The starting design is a 63-residue minibinder that lays one of its strands alongside a strand of its target, a C4-dehydrogenating lytic cellulose monooxygenase from Sordariomycetes. The structures and binding effects described here may be plausible, but all are computed and none is measured.

Target sequence: MVCGQSGSKSGSVINVAPGDRLGTYWGHVIGGAQFANDADHPIAKSHKGPVMAYLAKVDNAASASTSGLKWFKIWEDGFDTGSRKWGVDNMISNQGWTYFNLPSCIAPGQYLLRAEIIALHSAKNQGQAQFYQSCAQINVSGSGTFTPSSTVSFPGAYKANDPGILVSIYGKTGQPDNDGKPYTIPGPKVISC

Starting design: MKEKREYVTFKGIEYEVIFLKGDNGSYFVIIRPTDPDVSFDDLDISDEEFSKFLAEKAKELLS

Backbone model:
């Protein structure tokens, strides 16, 4: 799935500027029931994995098809071997929030912004990693000139056997801490301005 | 996508905060100080404290 639930397009396109702080707030239990004081809010703690954000340039963000888009990554939070925390752990500890800056070099124009979580709690079996996406429609202002030298497609960017997708995150102790080992986040590298 | 724009003050600095409802139980936010001479890179703001403040505002504003 490219964005969250298909057909969520609207007429709203929100202006953003270089230097703006962007972020996500996951206000619902992903894949589960919602109620007050839900212990699985925003996502069950067992759903360890990376969190990342992508942009795709489009002619008109309010009407753009989600097929055939060329995506580039602007931010990621994977797994820290020192703290043994995942991007999902940091998001949960921030009450469902993640933050990142709009890169200063982004060329002006309209984009779709894609937020993604990859949950790895069942990912030891091929095809069992869980993918959660949500999209926003933005218009970037300013005088940036960045044009990505390479982009990826969704679907297409993630291979089912990618070592960051087909992976057991449970170590010798049974803890979902990747046995303290580095984790390679799937997809392209975050762009450099 | 329905937007909601608010001006909030945190630790003496006013911010424009724009909430955009996503399609999978999420919101996107755009946050900027209203003073153009102020940059996030120049602010001594703990992300944890700011997140708690915004979470309370989100409950009030986005319910």

On the binder's third strand, Tyr27, Val29 and Ile31 form backbone hydrogen bonds with target Tyr25, Gly23 and Arg21. Between them, Phe28 and Ile30 reach into a largely hydrophobic patch that includes target Ile14, Leu22 and Ala136. The binder's helix lies across target Trp97 and Tyr99, while its Arg32 and Asp47 form salt bridges with target Asp20 and Arg21.

The first candidate has leucine in place of Gly22, valine in place of Ile30, leucine in place of Ala55 and glutamate in place of Lys59. It is predicted to bind far more tightly. The new leucines reach target Ala136 and Tyr25, Glu59 hydrogen bonds to target His28, and Val30 keeps the partners isoleucine had. Added hydrophobic contact and a new polar link probably help, though no single mutation can be credited. All four carry forward as the baseline, the best design so far.

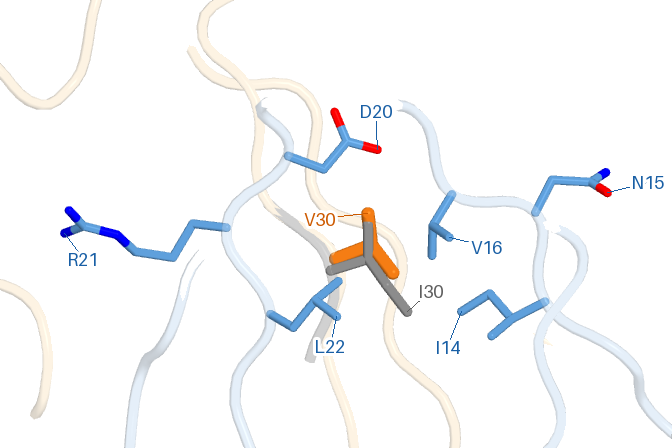
Valine in place of binder Ile30 near target Ile14, Val16, Asp20 and Leu22, with the old side chain gray, the new one orange and target residues blue. Here and below, any dashes link polar atoms that lie close in one sampled model; the text counts only contacts that most of the models share.

With isoleucine in place of Leu22 and methionine in place of Ala58, predicted affinity falls sharply. Binder residue 22 shifts from target Ala136 to Ser134, and nearby binder Asn24 and Ser26 lose hydrogen bonds. Met58 adds contact with target Tyr25, but the disturbance around the loop may outweigh it.

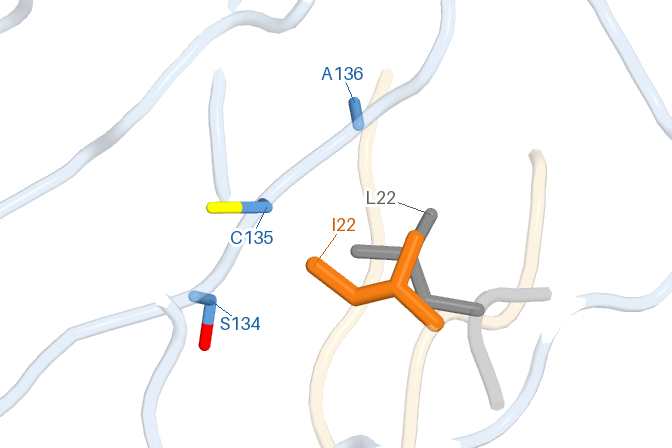
Isoleucine in place of binder Leu22, beside target Ser134, Cys135 and Ala136.

The next candidate carries asparagine in place of Leu20, tyrosine in place of Asn24, phenylalanine in place of Ser51 and isoleucine in place of Leu54. It is a much poorer predicted binder. Serine hydrogen bonds with target Asn94, Trp97 and Tyr99, whereas phenylalanine only rests against Tyr99. Ile54 largely withdraws from the target's aromatic rings, and Tyr24 gives up the bond to target Ser134, suggesting that both helix and loop sit less well.

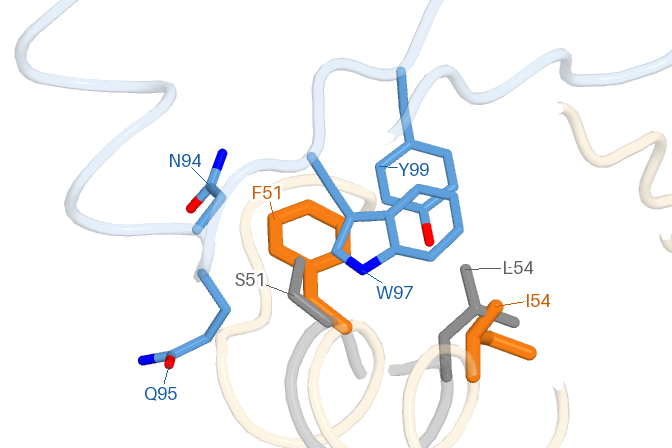
Phenylalanine in place of binder Ser51 and isoleucine in place of Leu54, with target Asn94, Gln95, Trp97 and Tyr99.

Glycine in place of Ser26, together with lysine in place of Ser39, is predicted to be advantageous. Glycine gives up serine's hydrogen bond to target Tyr25, but binder Asn24 gains contact with target Val29 and a bond to the backbone of target Gln133. Position 39 has no lasting contact before or after. Glycine may let the neighbouring loop settle, although its effect is not isolated. Both mutations join the baseline.

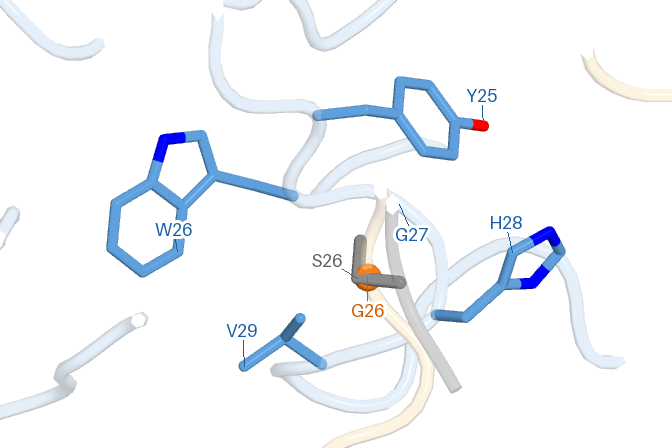
Glycine in place of binder Ser26, near target Tyr25, His28 and Val29.

Alanine in place of Phe40, tyrosine in place of Glu48, glutamine in place of Lys52 and aspartate in place of Glu59 give a candidate predicted to bind more weakly. Tyr48 and Gln52 both engage target Gln95. However, Ala40 only grazes target Arg21 and Asp59 loses the hydrogen bond to target His28, so these shorter side chains may lack the necessary reach.

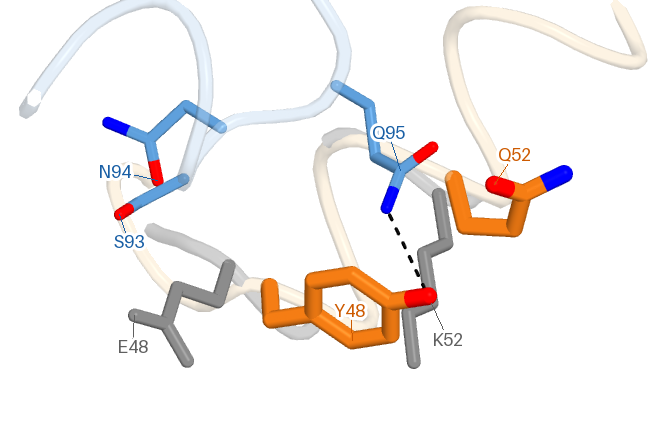
Tyrosine in place of binder Glu48 and glutamine in place of Lys52, with target Ser93, Asn94 and Gln95.

Next come tryptophan in place of Tyr27, isoleucine in place of Val30, lysine in place of Phe50 and valine in place of Lys52. The combination is predicted to be severely damaging. It yields no reliable bound arrangement, so contacts cannot explain the result. Isoleucine fits at position 30 in the starting design, which makes it a less likely sole cause.

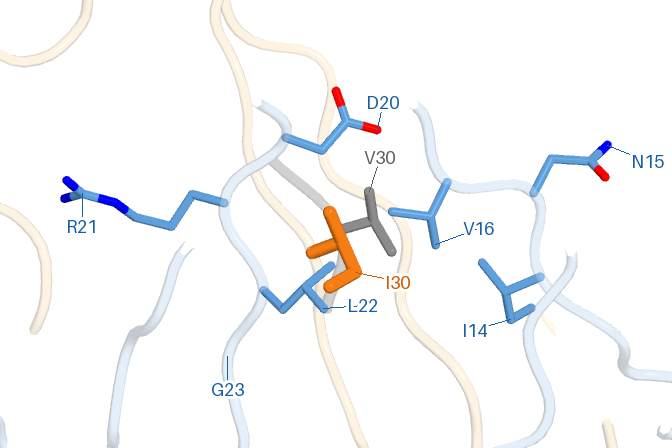
Isoleucine in place of binder Val30, laid onto the baseline's pose near target Ile14, Val16, Asp20 and Leu22.

Another candidate combines tyrosine in place of Leu20, leucine in place of Phe28 and tryptophan in place of both Ile31 and Ser51. Predicted affinity falls steeply. Phe28 spans target Ile14, Leu22, Ala136 and Ile138, while leucine reaches only Ile14, probably leaving the patch underfilled. Tyr20 and Trp31 keep their main attachments, but Trp51 loses serine's hydrogen bonds to target Asn94 and Tyr99.

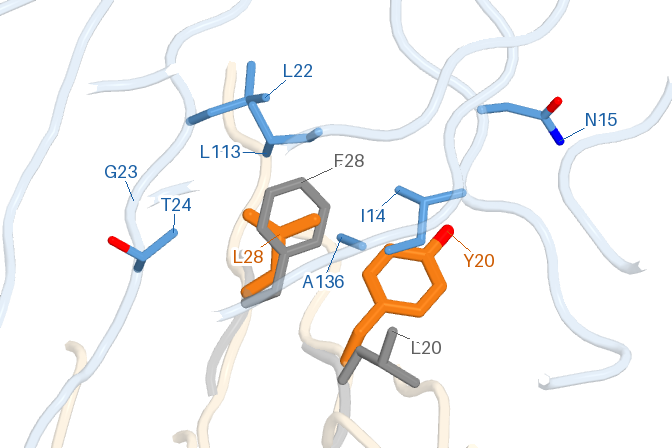
Leucine in place of binder Phe28 and tyrosine in place of Leu20, with target Ile14, Leu22, Leu113 and Ala136.

Histidine in place of Met1 and asparagine in place of Ser51 make a far poorer predicted binder. The local contacts do not explain why: His1 keeps the backbone bond to target Ser12, and Asn51 retains serine's partners. Farther away, binder Asn24 and Tyr27 lose hydrogen bonds to target Gln133 and His28, which may reflect a shift in the binder's seating.

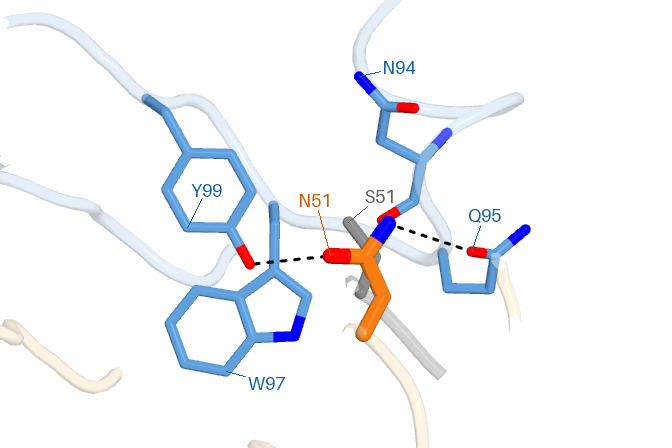
Asparagine in place of binder Ser51, among target Asn94, Gln95, Trp97 and Tyr99.

With serine in place of Tyr27 and lysine in place of Arg32, the design is predicted to bind much worse. Ser27 preserves the strand pairing but loses the tyrosine's contacts with target His28 and Trp97. Lys32 stays beside target Asp20 without forming a salt bridge, a reminder that keeping a charge need not keep an interaction.

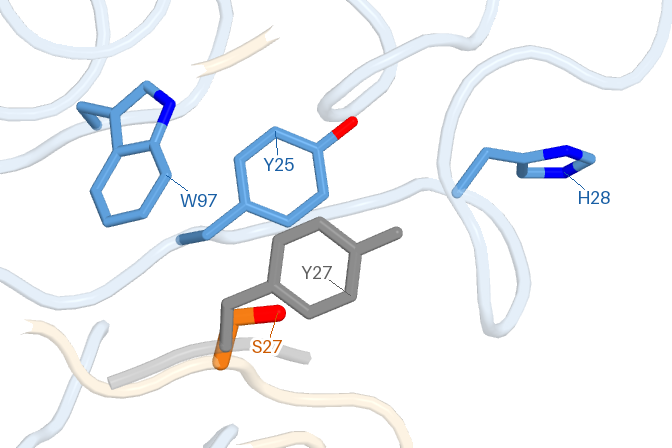
Serine in place of binder Tyr27, with target Tyr25, His28 and Trp97.

Valine in place of Lys2, methionine in place of Tyr27, glutamine in place of Ser51 and phenylalanine in place of Ala58 are together predicted to be very damaging. Met27 still meets target Tyr25 and Trp97 but misses His28. Gln51 loses serine's hydrogen bonds, and Phe58 leaves target Trp97, so larger residues may hold the helix away. Position 2 is marginal to the interface either way.

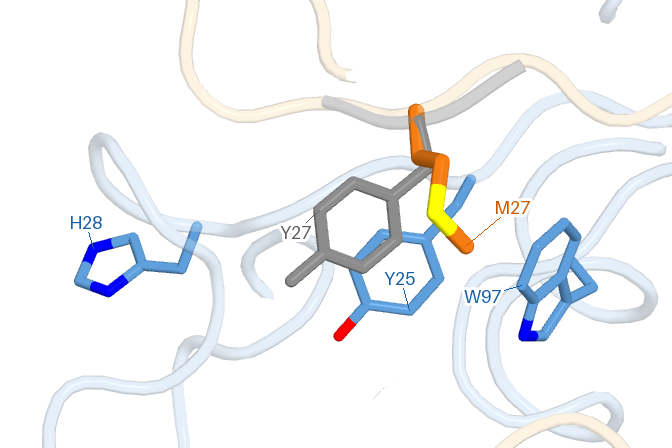
Methionine in place of binder Tyr27, beside target Tyr25, His28 and Trp97.

Putting aspartate in place of Val29 and glutamine in place of Ile31 makes predicted affinity fall a long way. The backbone pairing survives, but Gln31 loses contact with target Tyr99, and Asp29 sets a charge against target Trp97. Stripping water from polar groups to fit them on this aromatic surface is probably costly.

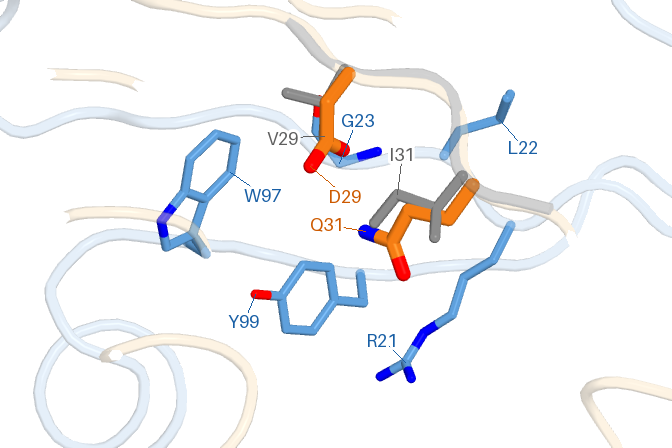
Aspartate in place of binder Val29 and glutamine in place of Ile31, with target Arg21, Gly23, Trp97 and Tyr99.

The following candidate has alanine in place of Asn24, tryptophan in place of Ile31, aspartate in place of Phe40 and glutamine in place of Glu48. It is predicted to bind far more weakly. Ala24 loses the hydrogen bonds to target Gln133 and Ser134, and Gln48 trades target Ser93 and Asn94 for Gln95. Trp31 keeps its neighbours and Asp40 gains a salt bridge with target Arg21, evidently without compensating.

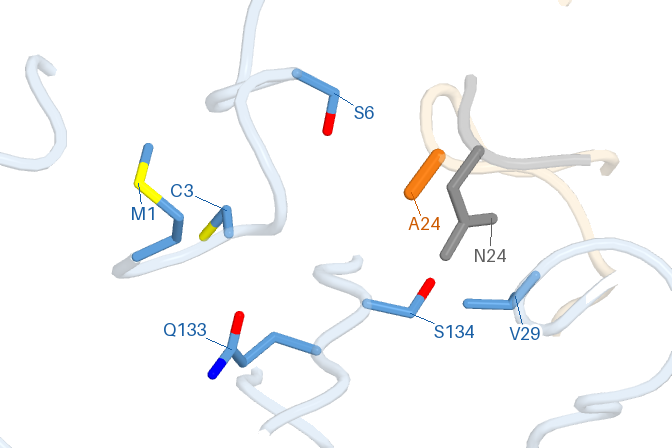
Alanine in place of binder Asn24, near target Val29, Gln133 and Ser134.

Phenylalanine in place of Val29, paired with alanine in place of Ser51, produces a much poorer predicted binder. The ring touches more of the target, adding Arg21, Leu22 and Tyr99, yet Ala51 loses serine's hydrogen bonds and binder Tyr27 loses its bond to target His28. Extra bulk at the centre, the missing hydroxyl or both could be responsible.

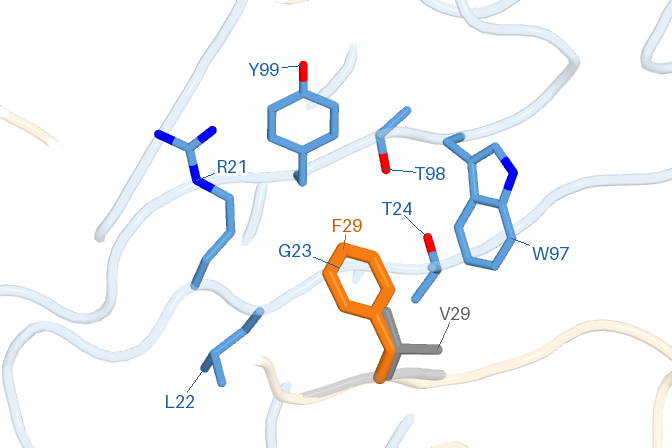
Phenylalanine in place of binder Val29, among target Arg21, Leu22, Gly23, Trp97 and Tyr99.

Given glutamate in place of Asp23, aspartate in place of Asn24, methionine in place of Asp47 and leucine in place of Phe50, predicted affinity falls. Asp24 still bonds to target Ser134 but not to the backbone of Gln133, plausibly because it lacks asparagine's amide donor. Met47 forfeits the salt bridge with target Arg21, while Glu23 and Leu50 make little or no contact.

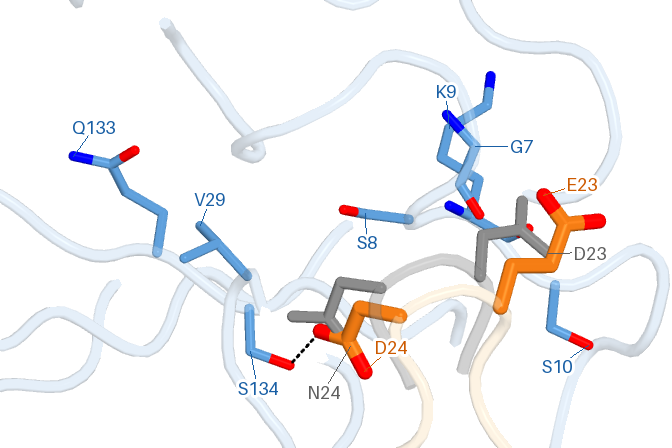
Aspartate in place of binder Asn24 and glutamate in place of Asp23, with target Ser8, Val29, Gln133 and Ser134.

A candidate with arginine in place of Met1 and glutamate in place of Tyr27 is predicted to bind far worse. Glu27 keeps a hydrogen bond to target His28 but loses target Trp97, suggesting that tyrosine offers more than its hydroxyl. Arg1 also drops the backbone bond to target Ser12, so the cost may be shared.

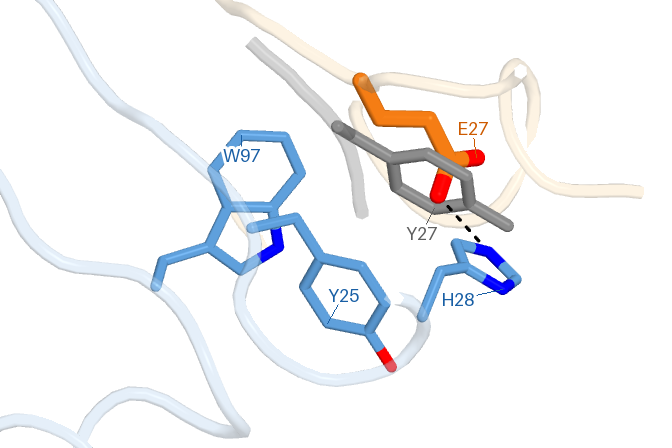
Glutamate in place of binder Tyr27, near target Tyr25, His28 and Trp97.

Alanine in place of Asn24, this time with asparagine in place of Arg32, is predicted to be damaging. Alanine again loses the bonds to target Gln133 and Ser134, and the short, neutral Asn32 cannot form a salt bridge with target Asp20. Both ends of the binder's third strand are probably held more loosely.

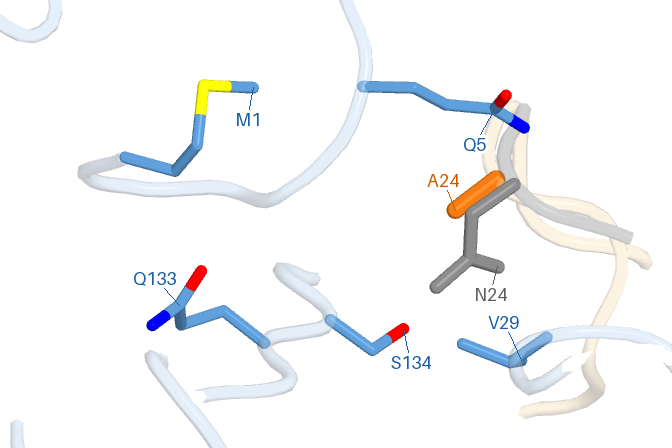
Alanine in place of binder Asn24, with target Gln5, Val29, Gln133 and Ser134.

With tryptophan in place of Phe40 and phenylalanine in place of Leu54, the candidate is a poorer predicted binder. Trp40 stays against target Arg21 and adds a hydrogen bond to the backbone of target Gly19. Phe54, however, only brushes target Trp97, where leucine nestles against both Trp97 and Tyr99. Since isoleucine also loses these contacts, shape seems to matter here as well as hydrophobicity.

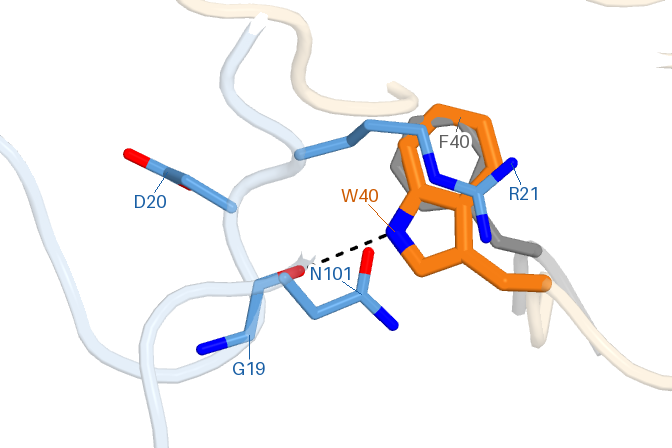
Tryptophan in place of binder Phe40, beside target Gly19, Asp20, Arg21 and Asn101.

The best design overall is the fourth candidate, which is predicted to bind far more tightly than the start and has a confidently modelled interface. Its new residues are Leu22, Gly26, Val30, Lys39, Leu55 and Glu59.

Final design: MKEKREYVTFKGIEYEVIFLKLDNGGYFVVIRPTDPDVKFDDLDISDEEFSKFLLEKAEELLS

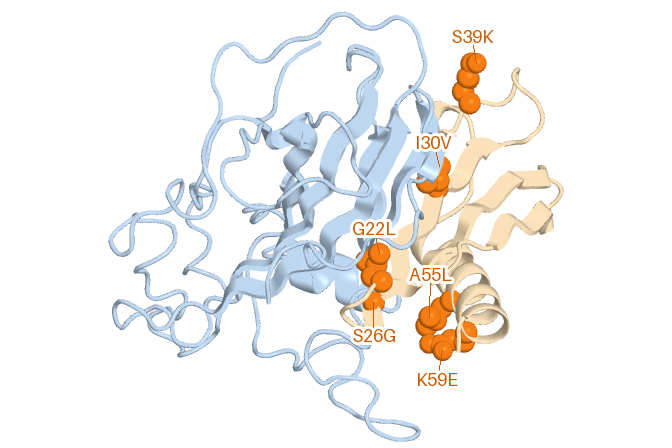
The final complex, with the target pale blue, the binder pale orange and side chains that differ from the start as orange spheres.

The predictions favor a binder that pairs a strand with target Arg21 through Tyr25 and surrounds that pairing with closely fitting side chains. Because every candidate changes several residues, individual preferences are inferences. On the binder strand, they point to tyrosine at 27 for target His28 and Trp97, phenylalanine at 28 for the hydrophobic patch, and branched hydrophobic residues at 29 to 31. On the helix, they favor a small hydrogen-bonding serine at 51, leucines at 54 and 55 against the target's aromatic rings, and a small residue at 58.

Around that core, the favored design keeps Asn24 for target Gln133 and Ser134, with glycine nearby at binder position 26. It also sets Arg32, Asp47 and Glu59 opposite target Asp20, Arg21 and His28. The predictions argue against polar residues at binder positions 29 and 31, smaller side chains at 27 and 28, extra bulk at 29, 31, 51 and 58, and shortening or neutralizing the charged residues at the rim.